The target is an antitoxin SocA-like Panacea domain-containing protein from an unclassified Candidatus Kentron.

Target sequence: MNRIIEDCLELLDGVSSSIRLKRGTVVSAEIMQSAYFLGWIHGFVTSNVVWRCMYKFDKPTMGFTIDGVLNSYFGEDADEKIERIESLLSNQNPEFLEGLDKGKVVADVIAGEIPERHPIVNAARKKLREWGHDPDARENTGRFFGVLVKVSLEDYFAPDWHKKSINIE

Starting nanobody, numbered sequentially along the chain: QVQLVESGGGLVQAGGTLKLSCAASGSSISDYFLAWYRQAPGKQRELVASINRNGNTEYADSVKGRFTISKDNAENTLYLRMNSLKPEDTAVYYCKAFRNSLVEFAEYWGQGTQVTVSS

In silico complex, binder last:
Amino acid sequence: MNRIIEDCLELLDGVSSSIRLKRGTVVSAEIMQSAYFLGWIHGFVTSNVVWRCMYKFDKPTMGFTIDGVLNSYFGEDADEKIERIESLLSNQNPEFLEGLDKGKVVADVIAGEIPERHPIVNAARKKLREWGHDPDARENTGRFFGVLVKVSLEDYFAPDWHKKSINIE
Amino acid sequence: QVQLVESGGGLVQAGGTLKLSCAASGSSISDYFLAWYRQAPGKQRELVASINRNGNTEYADSVKGRFTISKDNAENTLYLRMNSLKPEDTAVYYCKAFRNSLVEFAEYWGQGTQVTVSS
């Protein structure tokens, strides 16, 4: 359980390092409160834990592991962020659900479970090809992952991202 | 929901070959992570082989090079070809279908088929 939590946190740290949201600075409070970001984190953590644990742990144990990752990731803010995630999910917030879907896709791809028709998979492959890399070559797996994080998370938080929707709740 | 039914088990001499089938109904196997497990008397159920939605396979070390997992989406059937069978391969073999969804994960098991390998 603790090793799985640590591994998931290392992946999230690698995700942050591959996008400019955390290069030399912390992710902004506005982004951390946004419905899209909370959805992305929740979808990523949930799916990543499920793929890692499906051979070893029952459903309640996976739930505790997911909670452990979220508590460690959000730190002192964890109770507030988890309560907000629960509210956004209960209300079926559309930005949360969009983030949830895309965060899940990134975790699925890490697990080797690529949803071949998903728009962010298509977008990431297109960008990788434009940069001169074959997205199907094994030596480009890390680049593909990095581009997936970019198209699913970094690109959403371009300038003026606030104007797309109301995500303060 | 998917229903799974295993077949193809039986008694075989050491060194022999068997092909197990797992027929699925109610849903397409193309949507699932699929696996074979086995359980020998008095032992825990163990993973034998798996095949993901993209066709990527994994094998337990004890069966690598001897067993082959495959699927046929058109026939909605998962297979396990077992070559060079050993007495220690004697077990009940189960197929499993697994889906990791946004709402919840779901797993489905077949009833099992007996494989017995004699000396």

All structures and outcomes here are computed rather than measured, so read every effect on binding as a prediction.

The first step makes two edits in the binder's CDR3, K96R and L102G. Lys96 only grazes the target's Met54, while Leu102 lies against its Leu100, Asp101 and Lys104. The calculation favors the pair, and this design becomes the parent. Arg96 hydrogen-bonds to the backbone of target Met54, and Gly102 makes only faint contact. Elsewhere, binder Arg53 gains a salt bridge to target Asp108 and a hydrogen bond to the Glu113 backbone, though it also nears the like-charged Lys104. The new polar contacts may outweigh the lost packing, but neither edit can be credited alone.

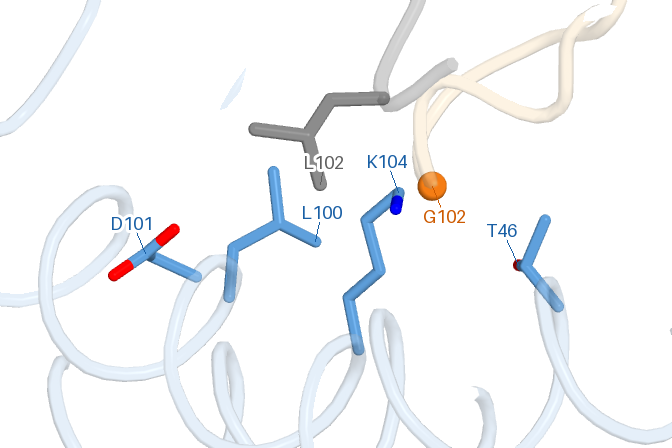
L102G beside target Thr46, Leu100, Asp101 and Lys104, with the old side chain in gray, the new residue in orange and the target in blue. Dashes in these pictures mark polar contacts in a single prediction; only those that persist from model to model count as bonds in the text.

Step 2 combines N100I and G102V. Binder Asn100 hydrogen-bonds to target Ser47 and, through its own backbone, to Lys104, while resting on Val50 and Trp51. Gly102 brushes target Thr46, Leu100 and Lys104. The result is strongly disfavored, and the parent stays. No reliable pose emerges, so there are no new contacts to read. Two β-branched side chains may restrict the shape of the loop, though either edit could be responsible.

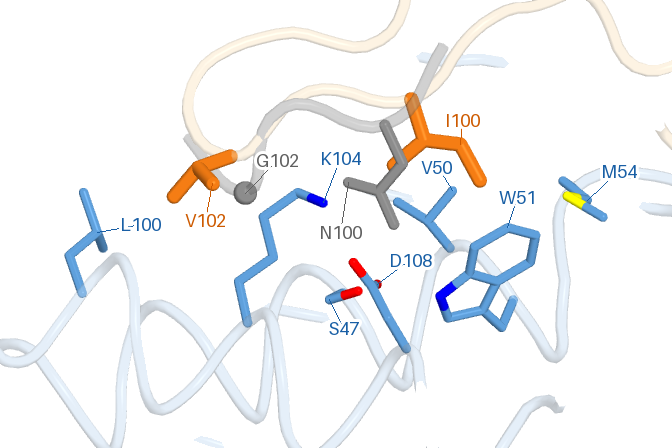
N100I and G102V, with target residues including Ser47, Val50, Trp51 and Lys104.

Step 3 is F105V. The binder's Phe105 sits against target Val50, Lys59 and Met62, and its backbone hydrogen-bonds to Lys59. This edit is favored by the calculation and carried forward. Val105 keeps the contact with Val50 and now meets target Phe57, while binder Val103 comes away from target Leu100. A compact hydrophobic side chain probably fits beside Val50 and Phe57 more easily than a ring does, even though it reaches less of the target.

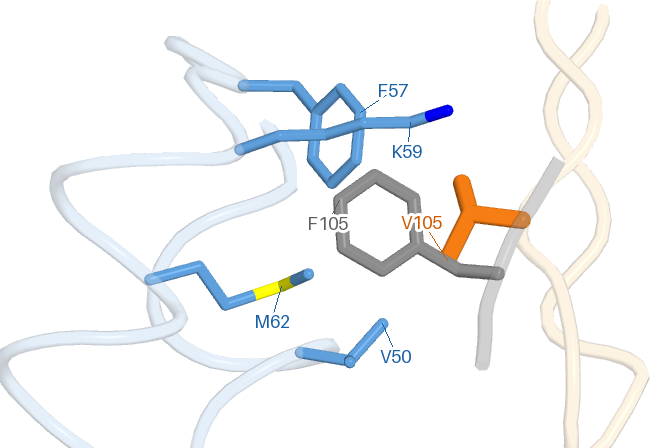
F105V among target Val50, Phe57, Lys59 and Met62.

Step 4 pairs F33H in CDR1 with N54H in CDR2. Phe33 rests on target Met54 and Tyr55, and Asn54 hydrogen-bonds to target Glu116 and the backbone of Ile114. The calculation disfavors the pair by a wide margin, and both edits are dropped. His33 lies against target Trp51 instead, and His54 bonds to target Glu113. Binder Ala35 and Ser50 pick up Tyr55, but Asn52 loses its bond to the target's Gly112 backbone and Phe98 leaves Trp51. Disruption of the CDR2 hydrogen bonds is a plausible cause, although the edits cannot be separated.

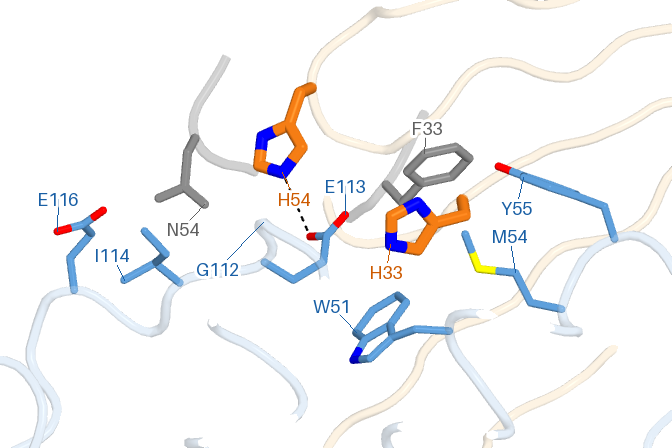
F33H and N54H, with target residues including Trp51, Tyr55, Glu113 and Glu116.

Step 5 introduces N56R and N100H. Binder Asn56 barely reaches target Gly112, while Asn100 bonds to target Ser47 and lies on Val50 and Trp51. The calculation is essentially indifferent, so the parent is kept. Arg56 remains at the margin, and His100 sits against Ser47 and Val50 without the hydrogen bond. Binder Phe33 and Val105 gain contact with target Trp51 and Lys59, respectively. The Ser47 bond therefore seems replaceable, perhaps because the added packing compensates.

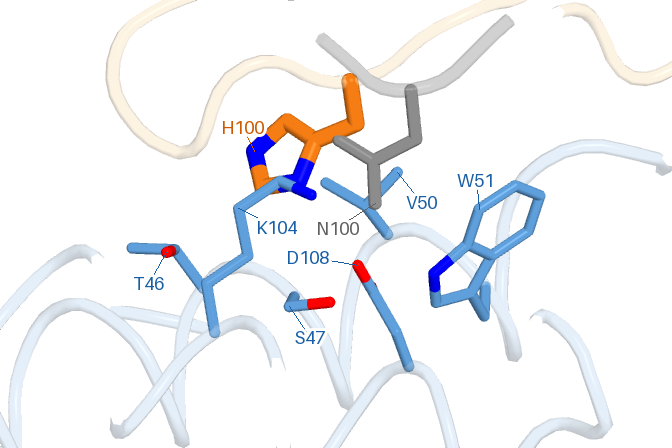
N100H, with target residues including Ser47, Val50 and Trp51.

In step 6, CDR2 receives N54D and N56S. Asn54 has its bonds to target Glu116 and the Ile114 backbone, and Asn56 its glancing contact with Gly112. This variant is disfavored and set aside. Neither new residue holds a steady contact, and binder Asn52 lets go of target Gly112 and Glu113. Binder Phe33 shifts from target Tyr55 to Trp51, leaving Tyr55 to Ala35 and Ser50. Aspartate lacks the amide's hydrogen-bond donor and may be repelled by the target's Glu113 and Glu116, though N56S could also contribute.

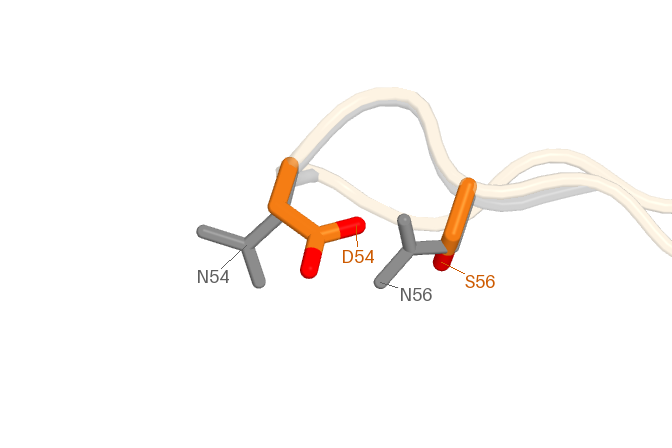
N54D and N56S, with the parent binder laid onto the new pose.

Step 7 is the single edit R96I, at the residue that hydrogen-bonds to the target's Met54 backbone. It is strongly disfavored by the calculation, and Arg96 stays. Ile96 makes no lasting contact, and gains elsewhere, including binder Tyr37 against target Tyr55 and Phe33 against Trp51, do not make up the difference. The position appears to need both length and a donor group. The original lysine only just reached Met54, and isoleucine offers neither property.

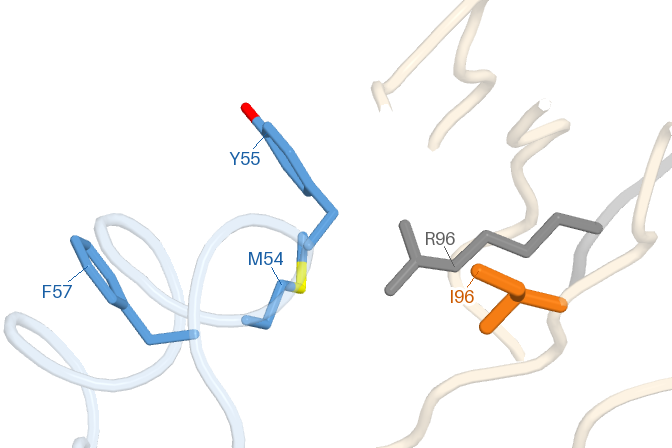
R96I near target Met54, Tyr55 and Phe57.

Step 8 makes S101G in CDR3, where the serine only skims target Lys104. The calculation favors the edit, which joins the parent. Gly101 touches Lys104 just as lightly, and the new contact is further along the loop, between binder Glu107 and target Phe57. The local contacts do not explain the gain, although glycine may let the loop settle with less strain.

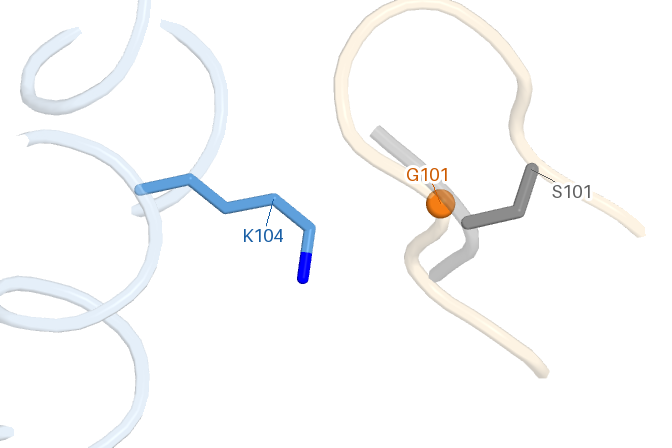
S101G next to target Lys104.

Step 9 brings together R53F and G101L. In the current parent, Arg53 lies against target Pro115 and Gly101 is in slight contact with target Lys104. The combination is heavily disfavored and discarded. The binder cannot be placed with confidence, which leaves the cause open. Removing a positive charge near an acidic target loop could matter, as could adding bulk to a flexible stretch of CDR3.

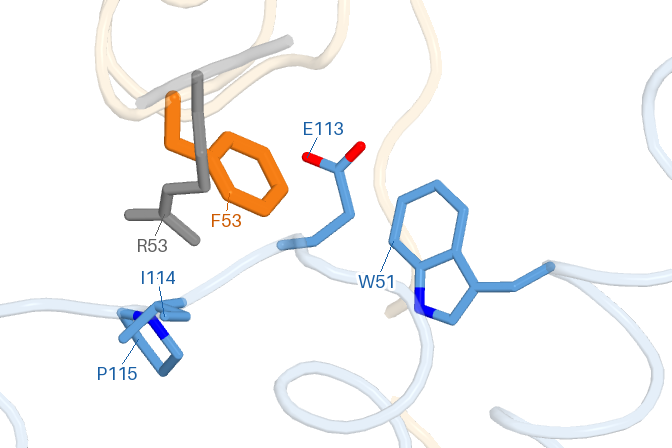
R53F with target Trp51, Glu113, Ile114 and Pro115.

Step 10 tests F33R, replacing the ring that rests on target Met54 and Tyr55. It is neither clearly favored nor disfavored, and the parent keeps Phe33. Arg33 still lies along Met54, hydrogen-bonds to Tyr55 and forms a salt bridge with target Glu113. Binder Glu58 also bonds to Tyr55. These polar contacts may roughly repay the loss of the ring and the cost of taking a charge out of water.

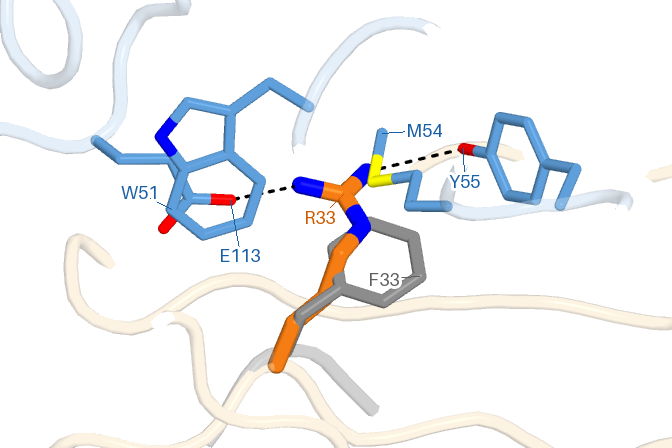
F33R with target Trp51, Met54, Tyr55 and Glu113.

Step 11 is V103L, at a CDR3 residue that only just reaches target Leu89. The calculation finds little difference, and the edit is not retained. Leu103 sits against both Leu89 and Leu100 of the target. The added hydrophobic contact brings no clear predicted benefit, which suggests that this patch is peripheral.

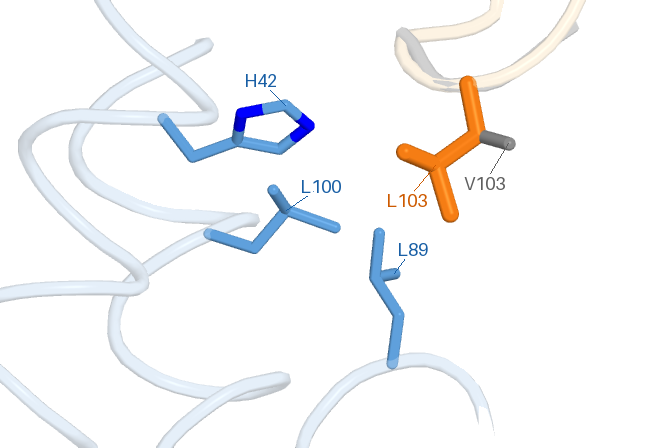
V103L beside target His42, Leu89 and Leu100.

Step 12 makes F98Y. The binder's Phe98 nests among target Val50, Trp51, Met54 and Phe57. The calculation strongly disfavors the tyrosine, so phenylalanine remains. The variant has no dependable pose. Since the only addition is a hydroxyl, the likely explanation is a snug, nonpolar site with no room or hydrogen-bond partner for it.

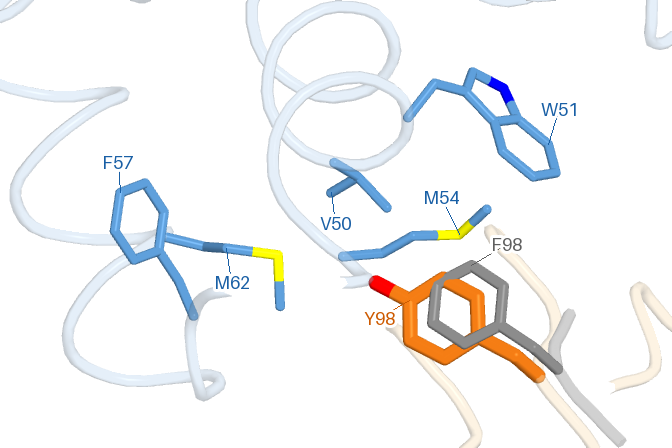
F98Y among target Val50, Trp51, Met54, Phe57 and Met62.

Step 13 applies R96I to the parent that now carries Gly101, in which Arg96 still bonds to the target's Met54 backbone. Once again the edit is strongly disfavored and dropped. Ile96 finds no steady partner, and this time binder Phe98, Val105 and Glu107 all lose contact with target Phe57. The lost backbone bond is common to both attempts, and it may also help hold CDR3 in position.

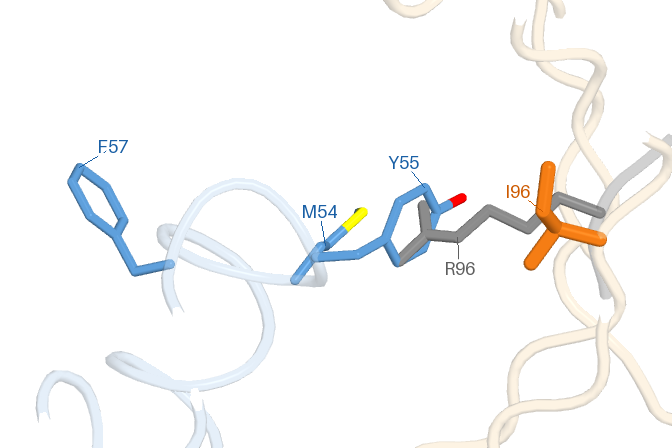
R96I with target Met54, Tyr55 and Phe57.

Step 14 combines I29V and F33R in CDR1. Ile29 has no stable contact with the target, and Phe33 lies on target Met54 and Tyr55. Together the edits are favored by the calculation, and both enter the parent. Val29 stays out of contact, while Arg33 repeats its packing on Met54, hydrogen bond to Tyr55 and salt bridge to target Glu113. Binder Ser50 and Glu58 also bond to Tyr55. Because F33R alone was neutral on the same parent, I29V seems to make the difference, at least alongside Arg33. It may adjust the seating of CDR1, but no direct contact explains its effect.

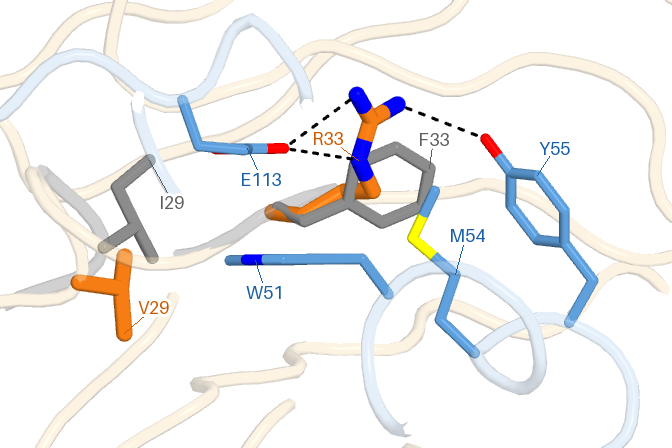
F33R and I29V, with target Trp51, Met54, Tyr55 and Glu113.

Step 15 is N52K in CDR2. Asn52 hydrogen-bonds to the target's Gly112 backbone and leans on Glu113. Lysine is disfavored by a large margin and is not kept. No trustworthy pose is found. A positive charge might seem suited to the nearby glutamate, but this close approach to the target backbone probably needs a short amide and cannot accommodate the longer chain.

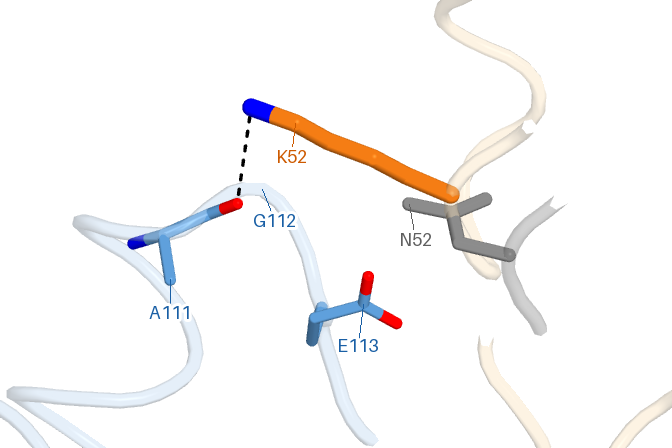
N52K beside target Ala111, Gly112 and Glu113.

Step 16 restores two starting residues with G102L and V105F. Gly102 brushes target Thr46 and Lys104, and Val105 rests on target Val50 and Phe57. The calculation disfavors the reversal, leaving the parent unchanged. Leu102 regains target Leu100 and Asp101, and Phe105 adds target Lys59 and Met62 to the valine's contacts. The extra bulk may cost more in loop fit than it returns in packing. That agrees with step 3 for position 105, while the share of position 102 remains unresolved.

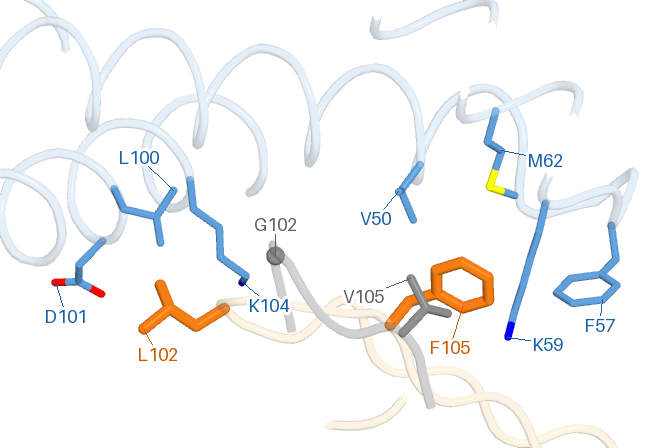
V105F and G102L, with target residues including Val50, Phe57, Met62 and Leu100.

The best design overall comes from step 14 and carries I29V, F33R, K96R, S101G, L102G and F105V. The calculation strongly favors it over the start, and its interface is predicted with confidence.

Final sequence: QVQLVESGGGLVQAGGTLKLSCAASGSSVSDYRLAWYRQAPGKQRELVASINRNGNTEYADSVKGRFTISKDNAENTLYLRMNSLKPEDTAVYYCRAFRNGGVEVAEYWGQGTQVTVSS

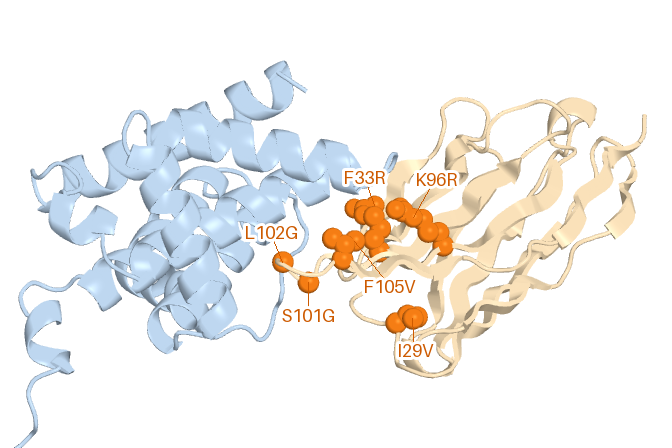
The whole final complex, with the target in pale blue, the binder in pale orange and the side chains that differ from the start as orange spheres.

The predictions favor a binder with a close-fitting hydrophobic center flanked by hydrogen bonds to the target backbone. In CDR3, that means phenylalanine at 98 against target Val50, Trp51, Met54 and Phe57, a compact valine at 105, and arginine at 96 to reach the Met54 backbone. Binder Asn100 bonds to target Ser47, although histidine is tolerated there alongside N56R. Glycine is preferred at 101, and possibly at 102, which was never edited alone.

In CDR2, the models favor short, neutral amides at 52 and 54, facing the target loop from Gly112 to Glu116. Binder position 33 accepts phenylalanine or arginine against target Met54 and Tyr55. Arginine comes out ahead when paired with Val29, bridging to target Glu113 while binder Ser50 and Glu58 join it around Tyr55.

The predictions argue most clearly against a hydroxyl on the ring at 98, isoleucine at 96 and lysine at 52. Paired edits also caution against histidines at 33 and 54, an acid at 54, β-branched residues at 100 and 102, and bulky hydrophobics at 53 and 101. Larger side chains at 102, 103 and 105 touch more of the target, but none of the enlargements tried improves predicted binding.